Target, a kinesin light chain from leotiomyceta (possibly a single domain of it): METRKKKLGVDHPDTLLSMNNLACTWEEQGKVAEALCLQTECVRRCQHVFKPDHPHFRTILATLEKWEAEHPDVNIALRLENVSLKPGGV

Starting design, an 89-residue minibinder: SNEFRIEVIARIVAILLNFAKKKILKKMQPVLEKIVEKLEKEKGLSVDAIREILDEYIDELSKFYTKKELKKVKKALKELFKEIKEELQ

Computed backbone of the complex, before any changes:
Amino acid sequence: METRKKKLGVDHPDTLLSMNNLACTWEEQGKVAEALCLQTECVRRCQHVFKPDHPHFRTILATLEKWEAEHPDVNIALRLENVSLKPGGV
Amino acid sequence: SNEFRIEVIARIVAILLNFAKKKILKKMQPVLEKIVEKLEKEKGLSVDAIREILDEYIDELSKFYTKKELKKVKKALKELFKEIKEELQ
């Protein structure tokens, strides 16, 4: 399995909640593209920390989905990394 | 592209937050936003430009970490810089 934690070792639930809070703050400030990108990264990391039905993960994912629906013209491309995309990834 | 810049910014913020204790996040937010603003305005987003911006705020940032945590942050940033350099080649 190539779930390299390039992002610094252990993804702790408290860190993920902090990322969600900052993304919410950015969205409130009108920094929509930044908020969407940070929240997308948050969701990606959640996949390695939580089971799919965990309440925190569901809430974080729902927030991303809400923002994507509210801002359909904002494109988020993760060229450095997508879910599991590395040489030899999924 | 603008999407690449935003992804780089999000990755940097994620690295900085990953090692910070939750109780100090509120105090970190102003310095994080200054860093983000500088990265957004940088004309040519290169590893050297990113490093210079982060170095400008390193004294402020270091207050939020132990020495061990700061070393981990710097190591993670170094690895991200390698990814950025490879992507830009």

The site is mostly helical. Target residues M19, L22, W26, C37 and L38 offer nonpolar surface, accompanied by polar T15 and S18 and charged D14, K31, E34, E41, R44 and R45. The binder approaches mainly with its first two helices. Each variant carries replacements made in the incumbent, the best design so far, and is compared with it. All structures and outcomes here are computed predictions, not laboratory measurements.

## Variant 1: A10I

Binder A10, in helix 1, rests against target C37. Once A10I is introduced, the predicted interaction stays about the same. The isoleucine also reaches target W26 and L38, while binder N18 loses its packing on target T15. There appears to be room for a larger side chain but no net benefit, so A10 stays.

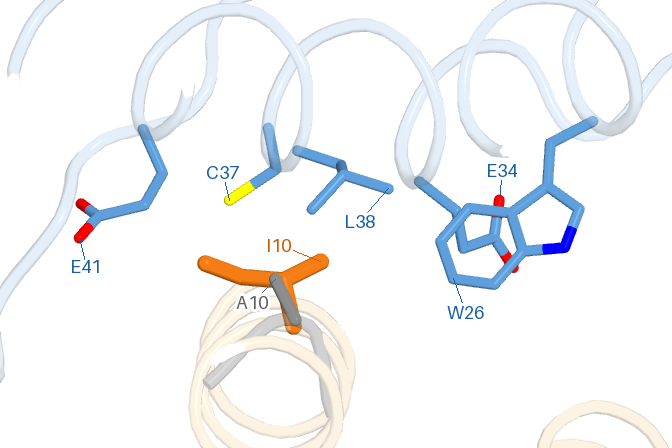
A10I beside target W26, C37 and L38, with the old side chain gray, the new one orange and target residues blue. Here and below, any dashes link polar atoms that lie close in one sampled model; the description keeps to bonds found in a majority of the models.

## Variant 2: S1W

Binder S1, at the chain's start, only grazes target R79. The predicted effect of S1W on binding is negative. The variant has no reliable placement on the target, so contacts cannot explain the loss. The incumbent stands.

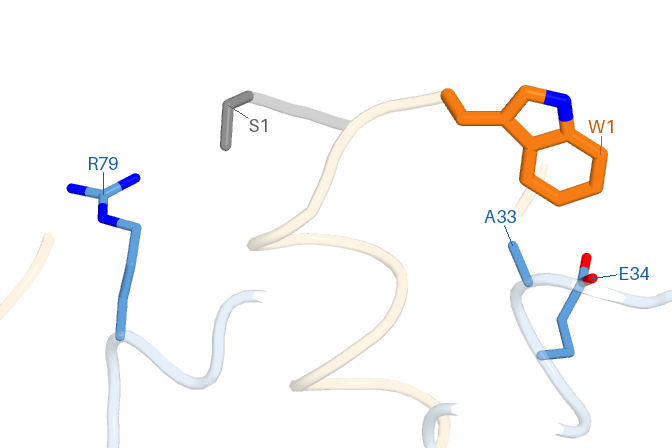
S1W laid onto the earlier pose, with target A33, E34 and R79.

## Variant 3: L25N

Binder L25, in helix 2, lies against target S18. For the L25N variant, the modelled interface binds worse, and its arrangement is uncertain. A short, polar amide probably cannot supply leucine's nonpolar packing. L25 is retained.

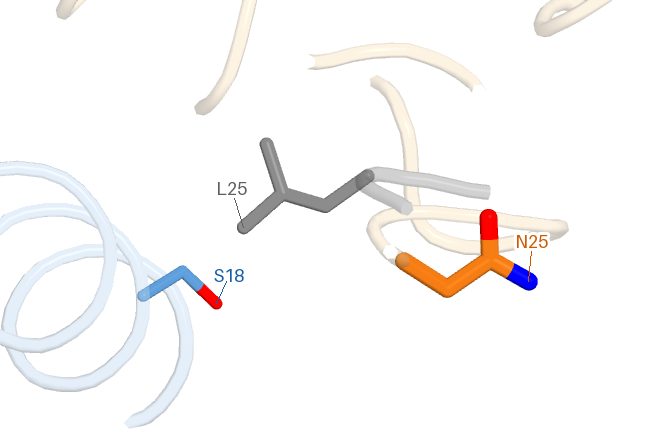
L25N beside target S18.

## Variant 4: I6Y and A14D

In helix 1, binder I6 contacts target A33 and C37, and binder A14 contacts target M19. The model suggests that I6Y with A14D lowers affinity, and the pair is dropped. No dependable pose emerges. Tyrosine may be too bulky, or aspartate may be costly to bury against methionine; the two cannot be separated.

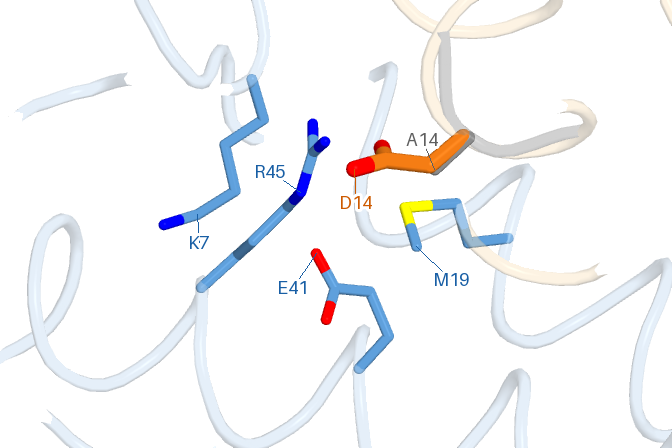
A14D laid onto the earlier pose, with target K7, M19, E41 and R45.

## Variant 5: E40K

Binder E40, in helix 2, sits near the like charge of target E34. Once E40K is introduced, the predicted interaction strengthens, giving a new incumbent. The lysine packs against target E34 and forms a salt bridge with it, so turning repulsion into attraction is the likely cause. The pose also shifts: the backbone of binder A20 hydrogen-bonds to target S18, binder K21 meets target D14, and binder N18 leaves target T15.

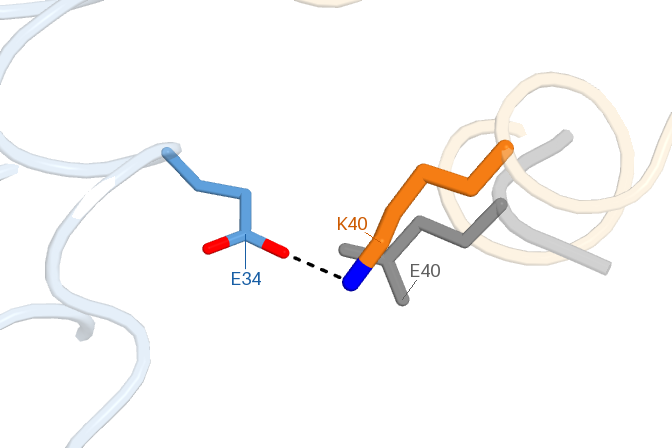
E40K beside target E34.

## Variant 6: R11K and N18F

In helix 1, binder R11 now only brushes target E41, and binder N18 rests on target V10. The computed effect of R11K with N18F on binding is negative, and neither is kept. Without a trustworthy pose, the cause is unclear. R11K preserves charge, while N18F is the larger chemical change, but either could be responsible.

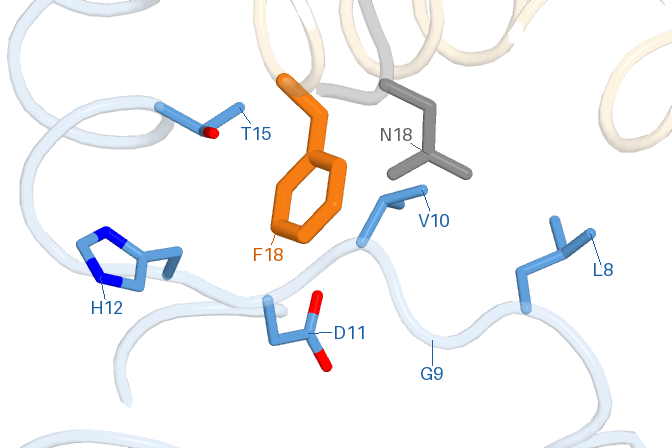
N18F beside the target stretch from L8 to H12, and T15.

## Variant 7: A14L, N18K and K40M

Binder A14 touches target M19, binder N18 touches target V10, and binder K40 pairs with target E34. With A14L, N18K and K40M, the interface is predicted to bind far worse, and all are discarded. The binder finds no well-defined position. Methionine cannot form the salt bridge, which plausibly contributes, although added bulk at 14 or positive charge at 18 may matter too.

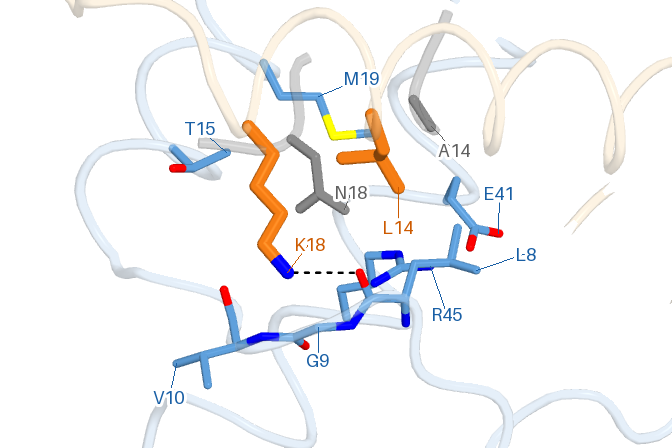
A14L and N18K with target V10, T15, M19, E41 and R45.

## Variant 8: I6L and N18E

Binder I6 lies on target C37, and binder N18 on target V10. The model suggests that I6L with N18E raises affinity, and both enter the incumbent. L6 covers target A33 as well as C37, and E18 covers target G9 as well as V10. Binder E3 comes to rest on target L78, though near the like charge of target E81, and binder K21 leaves target D14. Broader packing may explain the gain, but neither replacement can claim it alone.

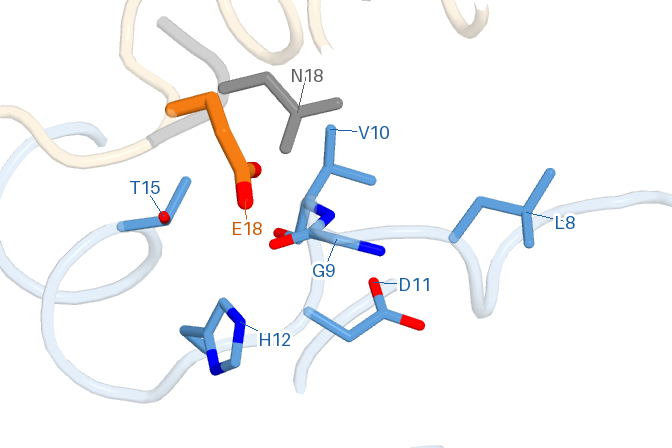
N18E beside target G9, V10, D11 and H12.

## Variant 9: E7K, A14G and Q29H

Binder E7 forms a salt bridge with target R44, binder A14 contacts target M19 and R45, and binder Q29, in helix 2, contacts target L22. Once E7K, A14G and Q29H are introduced, the predicted interaction strengthens, and all three are carried forward.

In a shifted pose, K7 hydrogen-bonds to target N82, and G14 makes only glancing contact. H29 stays on target L22 and adds a hydrogen bond to target S18. Binder E18 gains a salt bridge with target R45, and binder L25 reaches target D14. Glycine may let the helix settle differently, but the credit belongs to the set.

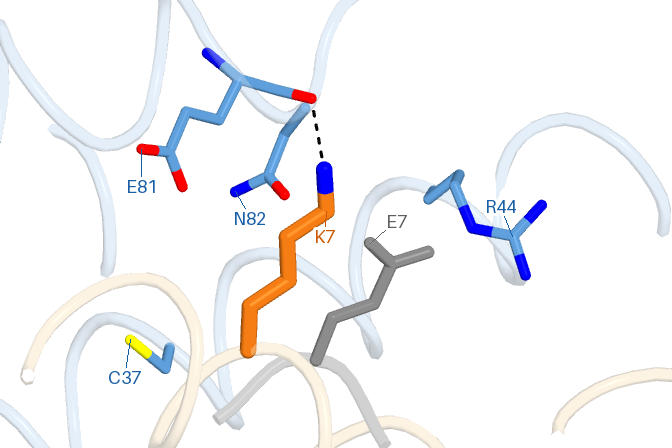
E7K with target C37, R44, E81 and N82.

## Variant 10: L25Q

Binder L25 now packs against target D14 and S18. The predicted effect of L25Q on binding is strongly negative, so leucine stays. Glutamine still touches target S18 and hydrogen-bonds to target T15, and binder K22 gains a salt bridge with target D14. However, binder H29 loses its hydrogen bond to target S18. The new polar contacts seem a poor exchange for that bond and leucine's packing.

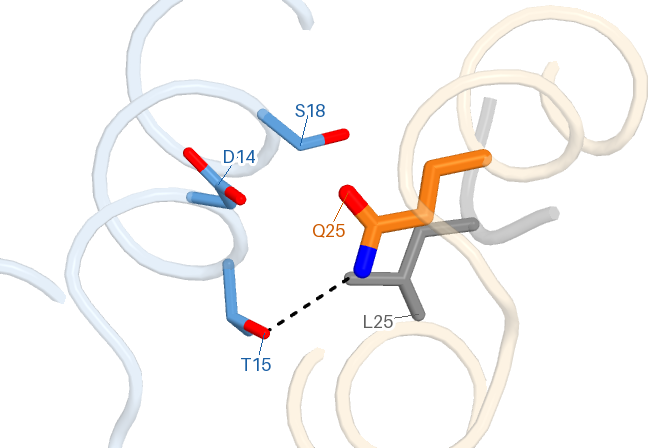
L25Q with target D14, T15 and S18.

## Variant 11: R11K and E33L

Binder R11 rests on target E41, near the like charge of target R44. Binder E33, in helix 2, packs against and hydrogen-bonds to target W26, and forms a salt bridge with target K31. With R11K and E33L, the modelled interface binds far worse, and the incumbent stands.

K11 forms a salt bridge with target E41 while remaining near R44. L33 packs on target L22 and W26, and binder H29 reaches target N21. Leucine cannot reproduce glutamate's polar interactions, a plausible cause of the loss, although R11K is not cleared.

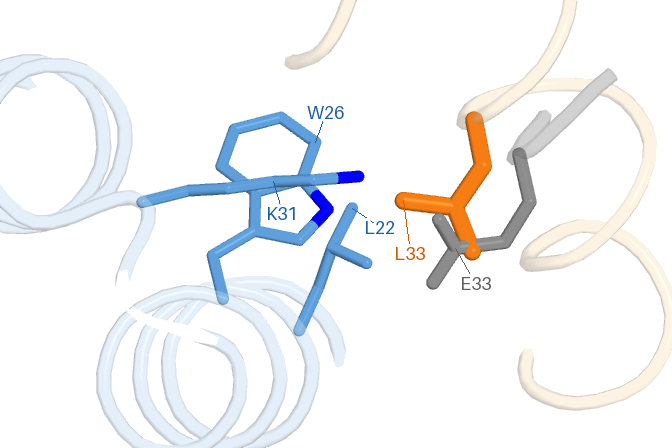
E33L with target L22, W26 and K31.

## Variant 12: E87A

Binder E87, in helix 4, began paired with target R79 but now has no persistent contact. The model suggests that E87A leaves affinity about where it was. Alanine merely skims target K86 and P87, consistent with a peripheral position. It is not adopted.

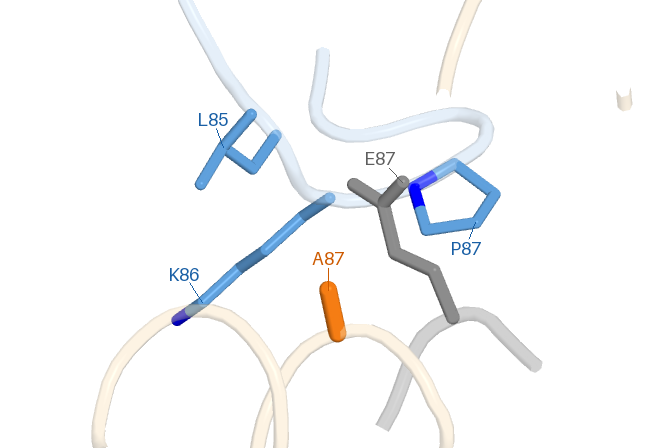
E87A near target L85, K86 and P87.

## Variant 13: L25E

Binder L25 covers target D14 and S18. Once L25E is introduced, the predicted interaction weakens, and the replacement is dropped. Glutamate packs against and hydrogen-bonds to target S18. Binder L17 also reaches that serine, and binder K22 pairs with target D14. Lost are the hydrogen bond from binder H29 to target S18 and a salt bridge from binder E37 to target K31. Again, a polar side chain here seems to unsettle the surrounding interface.

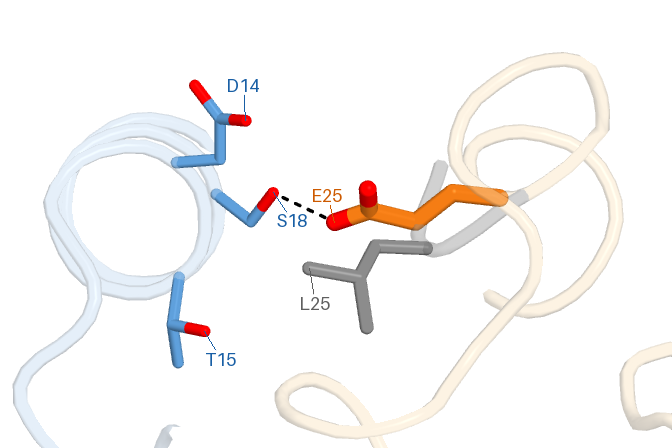
L25E with target D14, T15 and S18.

## Variant 14: E3A and V8I

In helix 1, binder E3 grazes target A77 and E81, while binder V8 has no lasting target contact. The computed effect of E3A with V8I on binding is positive, and both join the incumbent. A3 packs on target L78 and E81, and both it and binder N2 make backbone hydrogen bonds with E81. I8 remains out of contact. Removing an acid near target E81 probably allows a closer approach, though isoleucine could help indirectly.

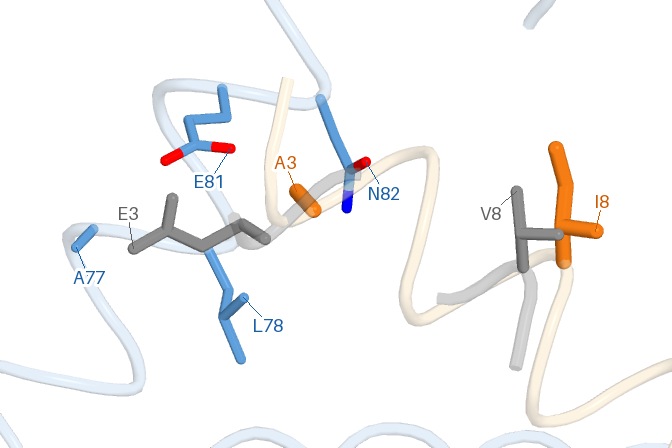
E3A and V8I, with target A77, L78, E81 and N82.

## Variant 15: L25Q

In this incumbent, binder L25 still lies on target D14 and S18. For the L25Q variant, the interface is predicted to bind worse, so it is not kept. This time glutamine hydrogen-bonds to target S18, while binder H29 again loses its own bond there. Leucine's packing is also gone, and the new bond apparently cannot compensate.

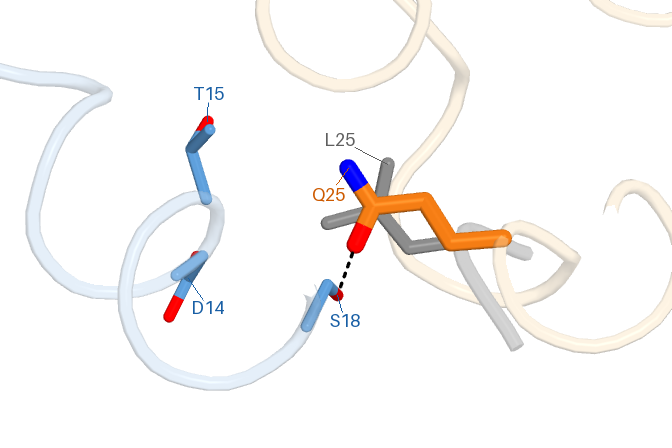
L25Q beside target D14, T15 and S18.

## Variant 16: E33R

Binder E33 currently packs on target L22 and W26. The model suggests that E33R leaves affinity far lower than before, so glutamate stays. Arginine loses that packing and sits near the like charge of target K31, while binder E18 ends up near acidic target D11. Lost packing and repulsion probably both contribute.

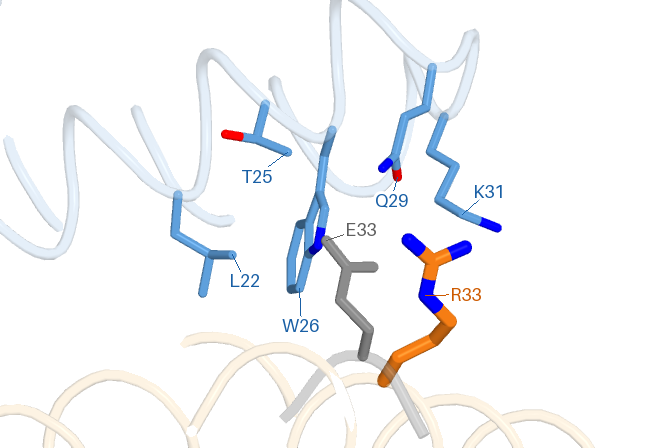
E33R with target L22, W26 and K31.

## Variant 17: L25Q and E33T

Binder L25 contacts target D14 and S18, and binder E33 contacts target L22 and W26. Once L25Q and E33T are introduced, the predicted interaction weakens greatly, and both are discarded.

Q25 retains only target S18, while T33 hydrogen-bonds to target W26 and touches K31. Binder R11 loses a salt bridge with target E41, binder H29 loses its bond to target S18, and binder E37 nears acidic target E34. Since L25Q alone costs less in this incumbent, the short, uncharged threonine probably adds to the damage.

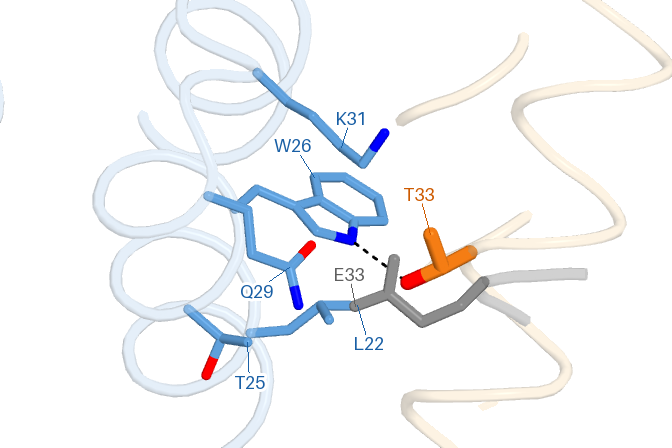
E33T with target L22, T25, W26 and K31.

## Variant 18: L17Q

Binder L17, in helix 1, rests on target M19. The predicted effect of L17Q on binding is roughly neutral, and L17 stays. Glutamine hydrogen-bonds to target S18 instead, and binder F19 reaches target G9. These contacts may offset the lost packing.

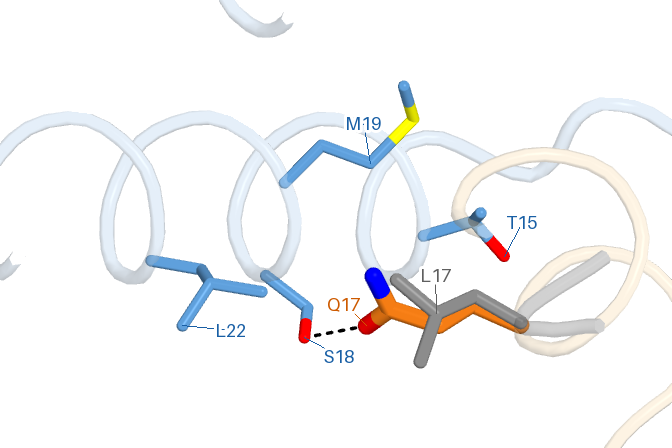
L17Q with target T15, S18, M19 and L22.

## What this target wants

The best design is variant 14, which carries E3A, I6L, E7K, V8I, A14G, N18E, Q29H and E40K. Its modelled interface is confident, and it is predicted to bind far better than the starting design.

Final sequence: SNAFRLKIIARIVGILLEFAKKKILKKMHPVLEKIVEKLKKEKGLSVDAIREILDEYIDELSKFYTKKELKKVKKALKELFKEIKEELQ

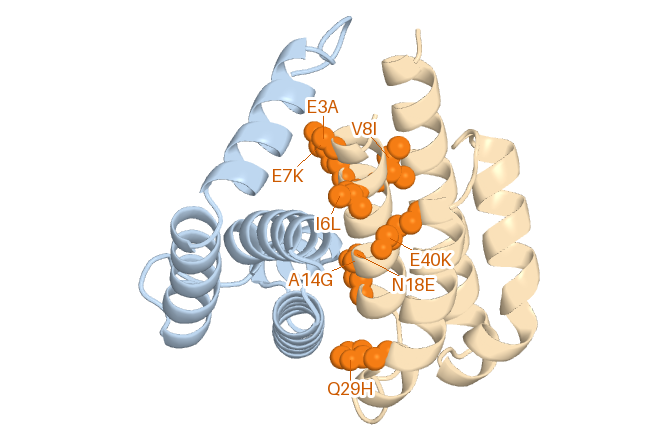
The final complex, with the target pale blue, the binder pale orange and side chains that differ from the start as orange spheres.

The clearest preferences in the predictions lie on binder helix 2. They favor nonpolar leucine at 25, against target D14 and S18; glutamate at 33, lying on target L22 and W26 near K31; and a positive side chain at 40, paired with target E34. Binder H29 hydrogen-bonds to target S18, V36 covers target W26, and E37 pairs with target K31, though none is tested alone.

On helix 1, binder L6, A10 and V13 provide nonpolar packing over target A33, C37 and L38, and R11 pairs with target E41. The predictions also favor a small, uncharged residue at 3 beside target E81, glycine at 14, and glutamate at 18 facing target R45, but only as parts of combined replacements. Binder positions 10, 17 and 87 each tolerate the alternative tried.

The predictions disfavor tryptophan at binder position 1, polar side chains at 25, positive charge at 33 and negative charge at 40. More tentatively, they disfavor leucine or threonine at 33 and anything larger than alanine at 14.